The binder covered a surface of a colicin D immunity protein domain-containing protein from Duganella radicis, where helices and neighboring loops displayed aromatic and leucine side chains among many acidic ones. All structures and binding outcomes described here were computed predictions, not measurements.

Target sequence: MSNQKSDWRERIMRTAFDKFSYLIGLFLRQQLSAQEFSGTFINQFLDEKEPLPEPLFLLLDELFGDADSFTTDQGLLAENPGFYLDEKGLEAKTRDILRRMQMWHTRSQDAVEAMRQFEKIEGVEEQQILDWIAEGRT

Starting 75-residue minibinder: NEIEEIEKFFESLEGFSPEEVKKALEELAENFPIDSPRAKKLAGRFFRDFVRRQGFSFEEIKELFRFFRKILKRQ

The predicted pose of the binder on its target:
């Protein structure tokens, strides 16, 4: 009982979504500087050993580009305005990515829960389940 | 200038496999160090843009970025 609950929560707390959401949250709550966040995020993204779901990968890869574009070099910022990001720019990009990550995650959880509810209904034919899934995707 | 040299370097790698790209980066690092933070940032930007337009898989992209950062740390 306790091992099963511990393993489930450890798995949940260590999912790629949870790990990156936690790190992003530290930055957005000003518990990390932009320099600390950008370096840490890049390392964590590149060091992630498990395959990321494609939608999550694309969002994190976009943020990777934003983090890689962060600089304190005023010359780079002045010469290339919109190409490099200062701290405010990185924060805005990061907030947008987190919002989009959360939207994707919620849709994924809703789909899984819908599938679980359909699986509990005895006697429901496979075709009816497929029809419900198709309706939910539109 | 330095921007043009970096850009031309990555242009010369168009069509290379991931392994050929790694080898080219090793040769670059041995013969032409990128040791200033500004140069590293510019090289990183051009490298990211280059890798993304080659059509590599997500895993290949990540491996190339890991390799590139390792080389820059040695500088």
């Amino acid at each position: 009982m306790s091992n099963q609950k511990s393993d489930w929560r450890e798995r949940i707390m260590r999912t790629a979504f949870d790990k990156f959401s936690y790190l992003i949250g530290l930055f957005l709550r000003q518990q990390l500087s932009a320099q600390e966040f950008s370096g840490t995020f890049i390392n964590q993204f590149l060091d992630e050993k498990e395959p990321l779901p494609e939608p999550l990968f694309l969002l994190l890869d976009e943020l990777f580009g934003d983090a890689d574009s962060f600089t304190t070099d005023q010359g780079l910022l002045a010469e290339n305005p919109g190409f490099y990001l200062d701290e405010k720019g990185l924060e805005a990009k990061t907030r947008d990515i987190l919002r989009r990550m959360q939207m994707w995650h919620t849709r994924s959880q809703d789909a899984v829960e819908a599938m679980r509810q359909f699986e509990k209904i005895e006697g429901v034919e496979e075709q009816q389940i497929l029809d419900w899934i198709a309706e939910g995707r539109t | 200038n330095e921007i043009e040299e970096i850009e031309k370097f990555f242009e010369s790698l168009e069509g290379f496999s991931p392994e050929e790209v790694k080898k080219a980066l090793e040769e670059l690092a041995e013969n032409f160090p990128i040791d200033s933070p500004r140069a590293k940032k510019l090289a990183g930007r051009f490298f990211r843009d280059f890798v993304r337009r080659q059509g590599f898989s997500f895993e290949e992209i990540k491996e190339l970025f890991r390799f590139f950062r390792k080389i820059l740390k040695r500088q």

The binder's third helix laid basic side chains along the target from D61 to F83, while its fourth helix covered a hydrophobic patch around target L46, F57 and F64. Each round mutated the incumbent, the best design so far, and was judged against it. Mutations were carried forward only where stated.

Round 1 introduced R45W and R48P into the third helix, where R45 had rested on target F83 and R48 on target F64 and G65. Predicted affinity was far lower. No reliable pose emerged. Proline probably disturbed the helix, although the bulky tryptophan may also have contributed.

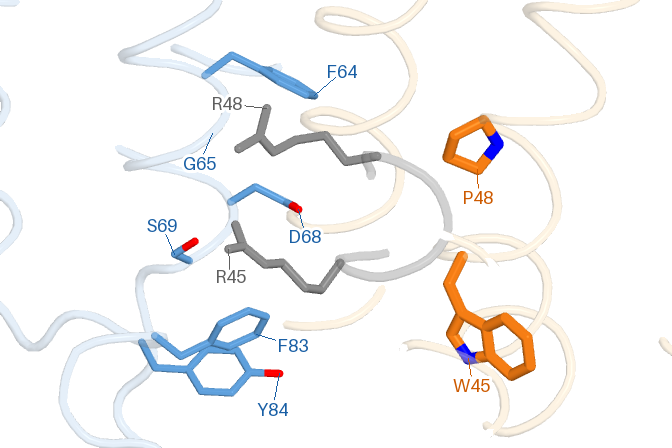
R45W and R48P are overlaid on the earlier pose, with old side chains gray, new ones orange and target residues, including F64, G65 and F83, blue. Each close-up shows one of several predicted models, with close polar atoms joined by dashes; a bond that most other predictions lack is treated as absent in the text.

Round 2 made R48K alone, again at the arginine lying against target F64 and G65. The mutation was disfavored by the calculation. The binder could not be placed with confidence, suggesting that positive charge was not enough and that arginine's reach or flat guanidinium group mattered.

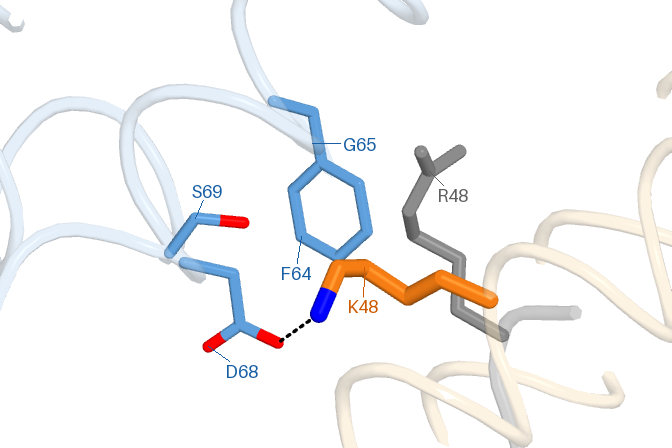
R48K is shown with target F64, G65, D68 and S69.

Round 3 paired K41M with R52Y in the third helix. K41 had touched target L76 and hydrogen-bonded to the backbone of D68 and F70, while R52 had held target D61 by a salt bridge and a backbone hydrogen bond. The pair was predicted to weaken binding greatly. No dependable pose remained, plausibly because both charges were removed opposite an acidic surface.

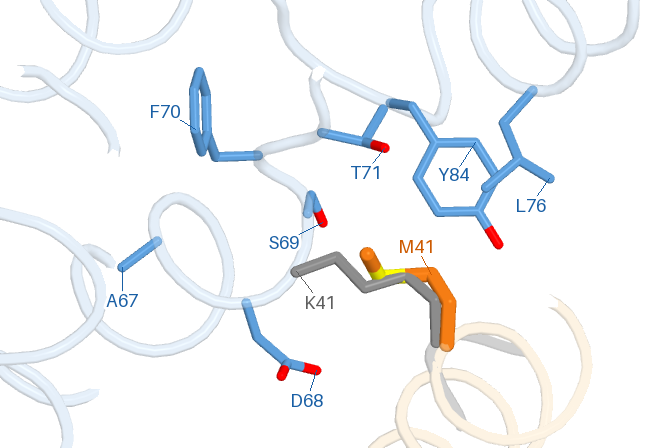
K41M is overlaid on the earlier pose near target D68, F70 and L76.

Round 4 combined R52K, at the partner of target D61, with F58L, whose fourth-helix phenylalanine had contacted target E54, F57 and L58. The variant came out behind in the prediction. K52 kept the salt bridge without the backbone hydrogen bond, and the new leucine reached only F57. Either loss could have been responsible.

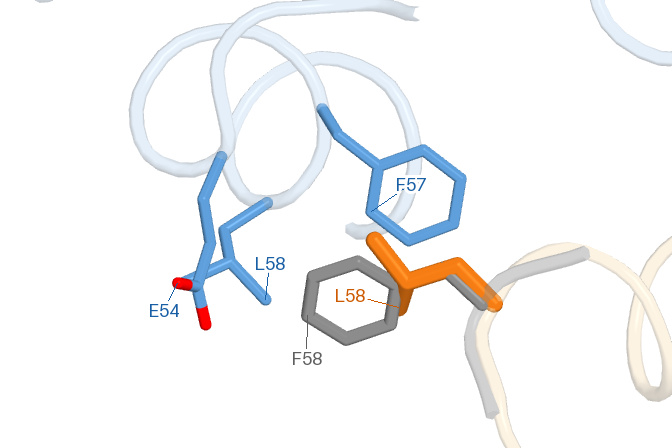
F58L is shown beside target E54, F57 and L58.

Round 5 tested G44N and K62W. In the third helix, G44 had grazed target D68; in the fourth, K62 had lain against target L46 and F57 and hydrogen-bonded to the E48 backbone. Predicted affinity was lower. The pose was uncertain, and crowding by either larger side chain was only a possible explanation.

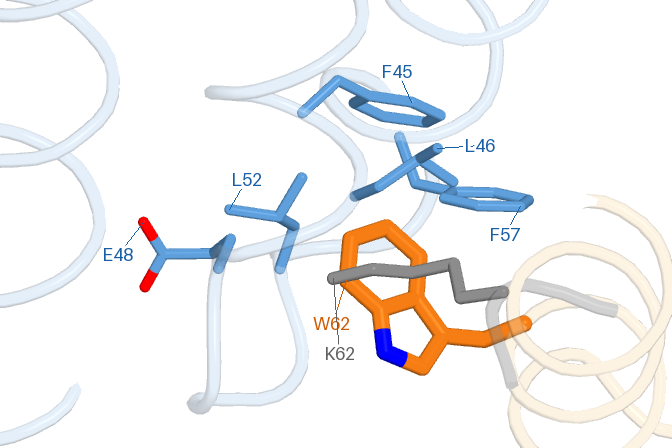
K62W appears among target F45, L46, E48 and F57.

In round 6, K62Y replaced the same lysine, and R69W replaced a fourth-helix arginine that had touched target I42. The calculation strongly disfavored the pair. It gave no trustworthy pose, perhaps because the added rings did not fit on this helix face.

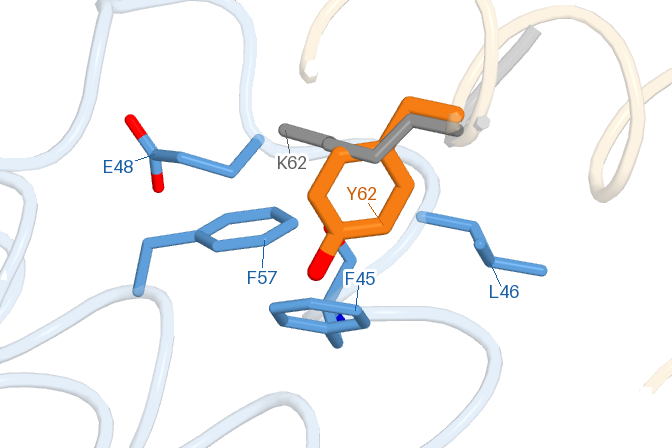
K62Y is overlaid on the earlier pose near target F45, L46, E48 and F57.

Round 7 joined R38N with G44H in the third helix. R38 had formed salt bridges with target D73 and E79 and leaned on L76, while G44 had sat close to target D68. The variant came out far behind in the prediction. Its placement was unresolved, so lost charge pairing could not be distinguished from crowding at position 44.

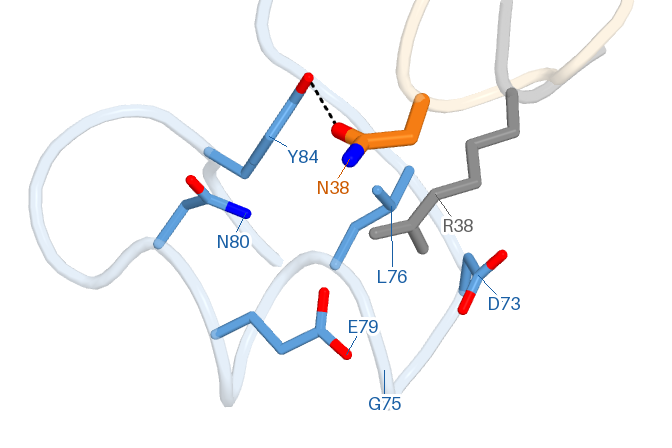
R38N is shown with target D73, L76 and E79.

Round 8 introduced L42Y, at a third-helix leucine that had brushed target Y84, and F58M, at the ring against target E54, F57 and L58. Together they were predicted to strengthen binding, and both entered the incumbent. Y42 hydrogen-bonded to target N80, whereas M58 contacted only F57. The new bond to the loop may have helped, but neither mutation was tested alone.

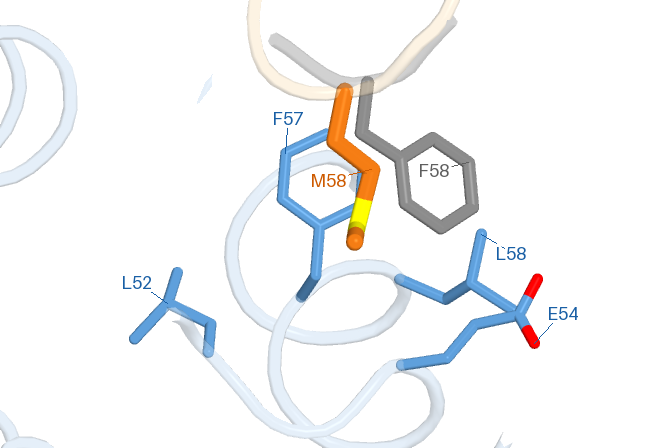
F58M appears beside target L52, E54, F57 and L58.

Round 9 made R38K and R45A. In the incumbent, R38 had touched target L76 and paired with E79, and R45 had rested on target F83. The mutations were predicted to diminish binding. K38 and A45 still met L76 and F83, respectively, but the salt bridge disappeared, possibly because lysine was too short.

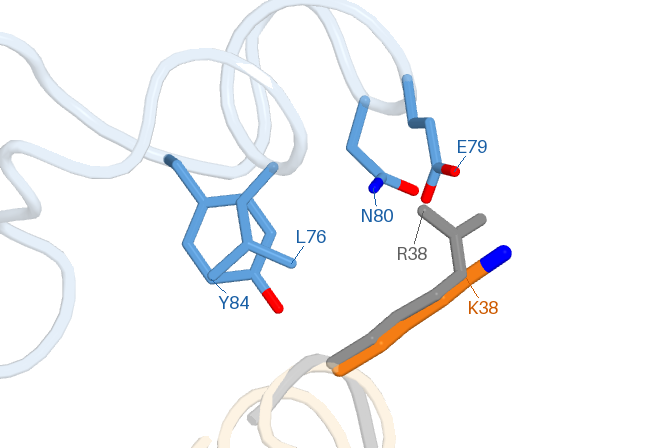
R38K is shown near target L76 and E79, with the old binder overlaid on the new pose.

Round 10 made F65Y alone, adding a hydroxyl to a fourth-helix ring that had contacted target L46 and F64. Predicted affinity was far higher, and Y65 was carried forward. The tyrosine kept those contacts, added packing against target F45 and D61, and hydrogen-bonded to D61. Elsewhere, Y42 gained a hydrogen bond to target E79 and M58 reached target E54, while R69 left target I42. Tyrosine probably suited this site because its ring could stay on the hydrophobic patch while its hydroxyl engaged the acidic rim.

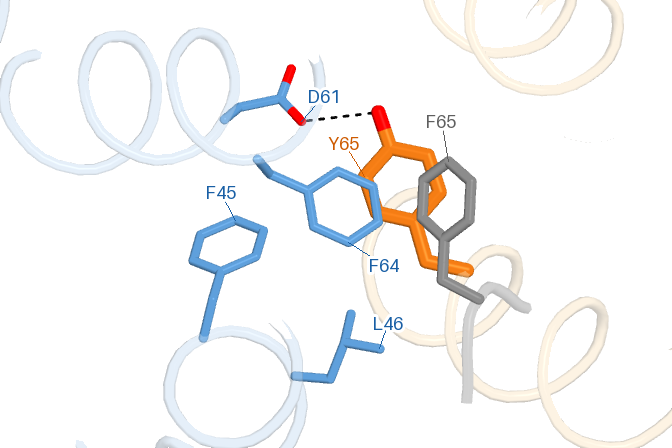
F65Y is shown among target F45, L46, D61 and F64.

Round 11 combined R48K with K62N. By then, R48 had packed against target F64, G65 and D68, with a salt bridge to D68 and a hydrogen bond to S69. K62 had touched target F57 and bonded to the backbone of F45 and E48. The combination was heavily disfavored by the calculation. As with R48K alone, no convincing pose was found, and the share due to N62 was unclear.

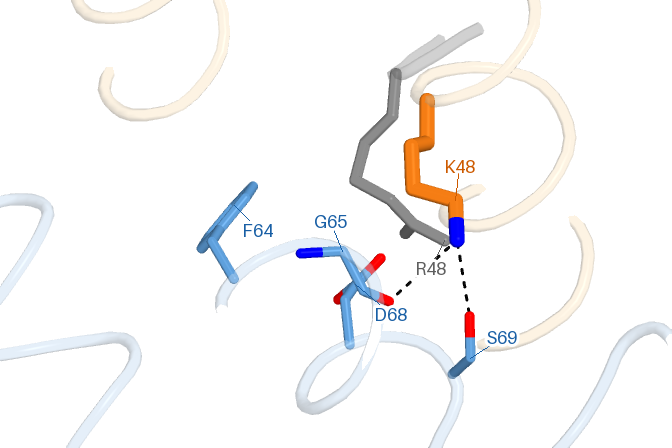
R48K appears alongside target F64, G65, D68 and S69.

Round 12 used K62E to reverse the charge of the lysine that had bonded to the backbone of target F45 and E48. This was predicted to weaken binding. E62 retained only the packing against target F57, and Y42 lost its bond to target N80, although R66 gained one to the target E48 backbone. Glutamate could not donate the lysine's hydrogen bonds and was probably repelled by the acidic surface.

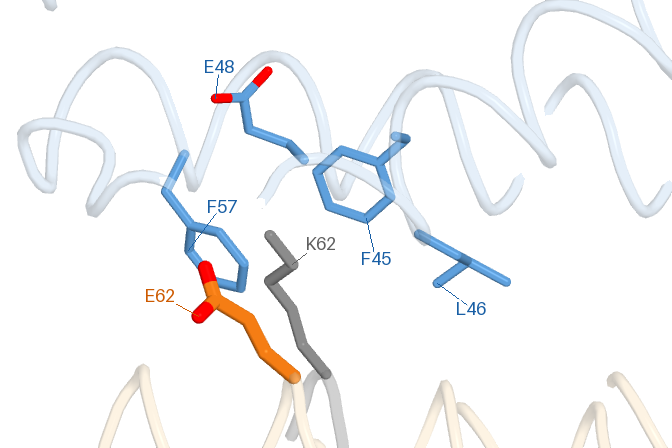
K62E is shown with target F45, L46, E48 and F57.

In round 13, R48S shortened the side chain that had engaged target F64, G65, D68 and S69. Predicted affinity was much lower. S48 made no consistent contact, although R69 returned to target I42. Serine was apparently too small to replace arginine's packing, and it could offer no salt bridge.

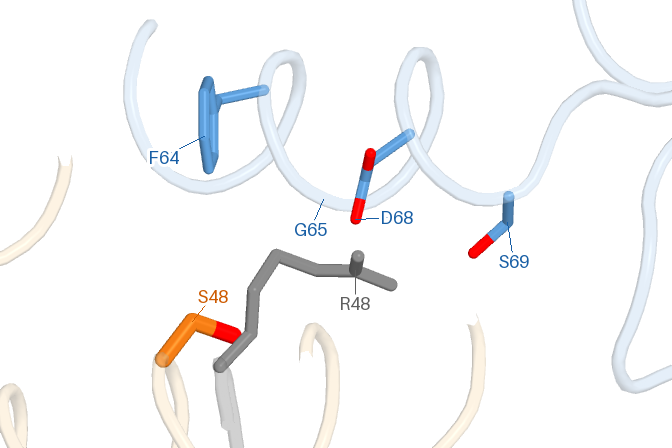
R48S is shown opposite target F64, G65, D68 and S69.

Round 14 paired R45H with K62S. R45 had lain on target F83 and bonded to its backbone, and K62 had engaged target F45, E48 and F57. Predicted affinity was essentially unchanged, and the incumbent stayed. H45 still met F83, S62 only skimmed F57, and R48 lost its bond to target S69. The contacts did not explain this tolerance, which suggested that the lysine's hydrogen bonds were dispensable.

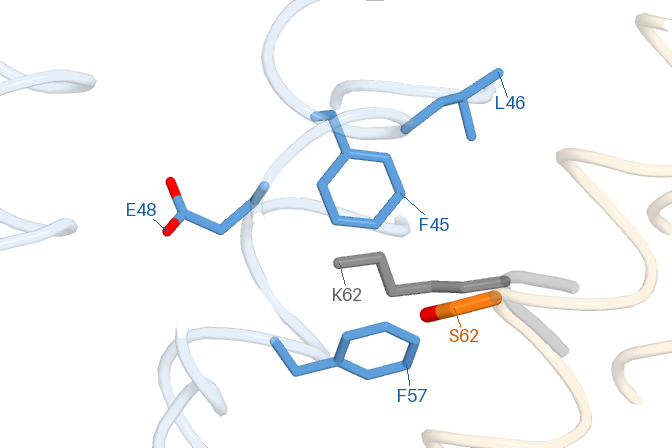
K62S appears near target F45, L46, E48 and F57.

Round 15 tested R38L and R52Q, replacing the arginines that had paired with target E79 and D61. The pair was predicted to diminish binding sharply. The binder shifted, with L38 touching target N80 and bonding through its backbone to Y84, and Q52 hydrogen-bonding to D61. K41 lost its hold on target F70 and L76, and Y42 its bond to E79, while P37 met target L76 and R69 paired with target D68. The original salt bridges had probably helped to align the third helix.

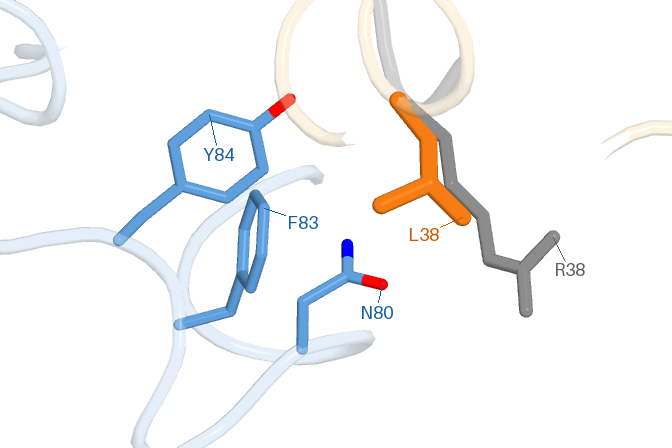
R38L is shown near target N80, F83 and Y84, with the old binder overlaid on the new pose.

Round 16 introduced M58P and I61M in the fourth helix. Both old residues had contacted target F57, and M58 had also reached E54. The variant came out ahead in the prediction and became the incumbent. P58 and M61 each met F57, so the contacts offered no clear explanation. Proline may have suited a position near the start of the helix, or methionine may have fitted the ring better.

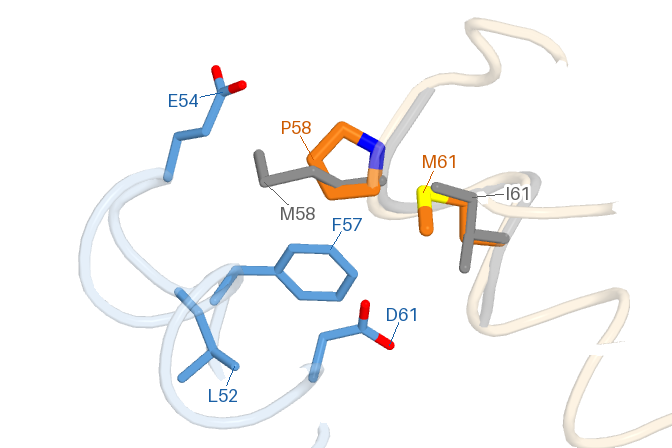
M58P and I61M are shown with target L52, E54, F57 and D61.

Round 17 made R45W and R52W, at arginines that had rested on target F83 and bonded to target D61. The calculation disfavored them by a wide margin. The tryptophans touched the same partners, but position 52 lost its salt bridge and hydrogen bond. Binder R69 also exchanged target N43, L46 and D47 for I42 and D68. Aromatic packing was probably a poor substitute for charge pairing at D61, though W45 may have shared the cost.

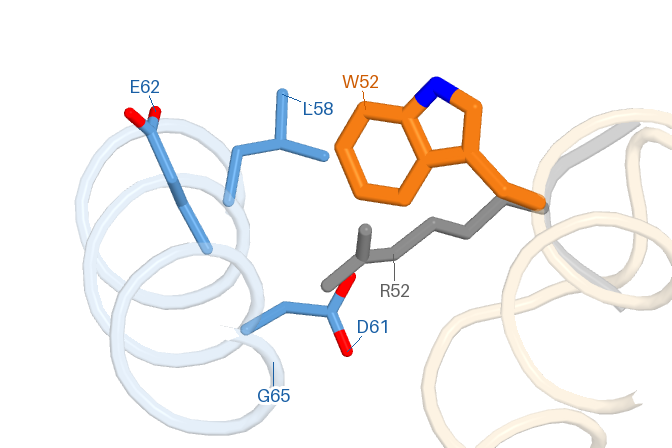
R52W appears beside target L58, D61, E62 and G65.

Round 18 combined I3R, at a first-helix residue with no lasting target contact, and K62L, at the lysine that had touched target L46 and F57 and bonded to the F45 and E48 backbone. The pair was predicted to boost binding, and both were retained. R3 hydrogen-bonded to target N80 and lay against F83, while L62 nestled among target F45, L46 and F57. Binder R38 additionally engaged target D73 and G75, and binder F46 reached F83. Wider coverage of the loop, a better hydrophobic fit or both could have accounted for the gain.

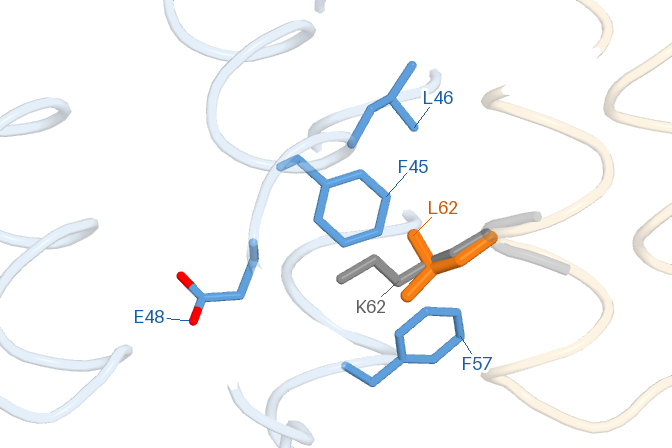
K62L is shown among target F45, L46, E48 and F57.

The best design carried I3R, L42Y, F58P, I61M, K62L and F65Y. It had a confidently modelled interface, and its predicted affinity was far higher than that of the starting design.

Final sequence: NEREEIEKFFESLEGFSPEEVKKALEELAENFPIDSPRAKKYAGRFFRDFVRRQGFSPEEMLELYRFFRKILKRQ

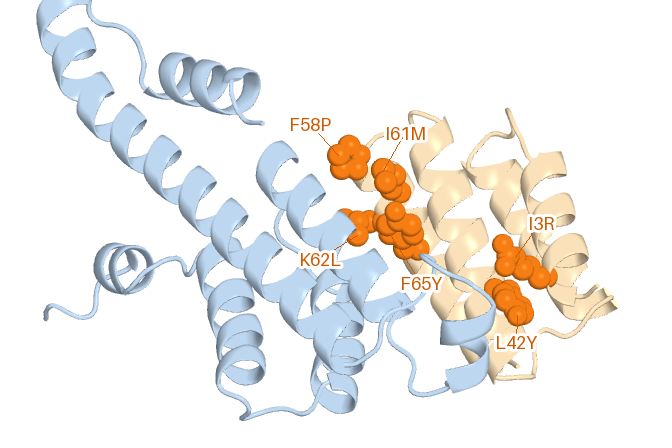
The whole final complex is shown with the target pale blue, the binder pale orange and side chains that differ from the start as orange spheres.

Overall, the predictions favored a binder with a basic helix along the target's acidic residues and a more hydrophobic helix over target F45, L46, F57 and F64. The clearest preferences, each isolated by single mutations, were for arginine at binder position 48, facing target F64 and D68, and tyrosine at 65, linking the hydrophobic patch to target D61. Paired mutations supported keeping R38 for target D73 and E79, K41 for the backbone of target D68 and F70, and R52 for target D61. With the same uncertainty over individual credit, they favored P58, M61 and L62 around target F57, and R3 and Y42 by the target loop spanning N80 to Y84.

The predictions argued against shortening R48, removing the third helix's salt bridges or placing an acid at position 62. Variants with larger residues at 44, tryptophan at 45 or 69, or aromatic rings at 52 or 62 were also disfavored, although each of those mutations was tested only alongside another.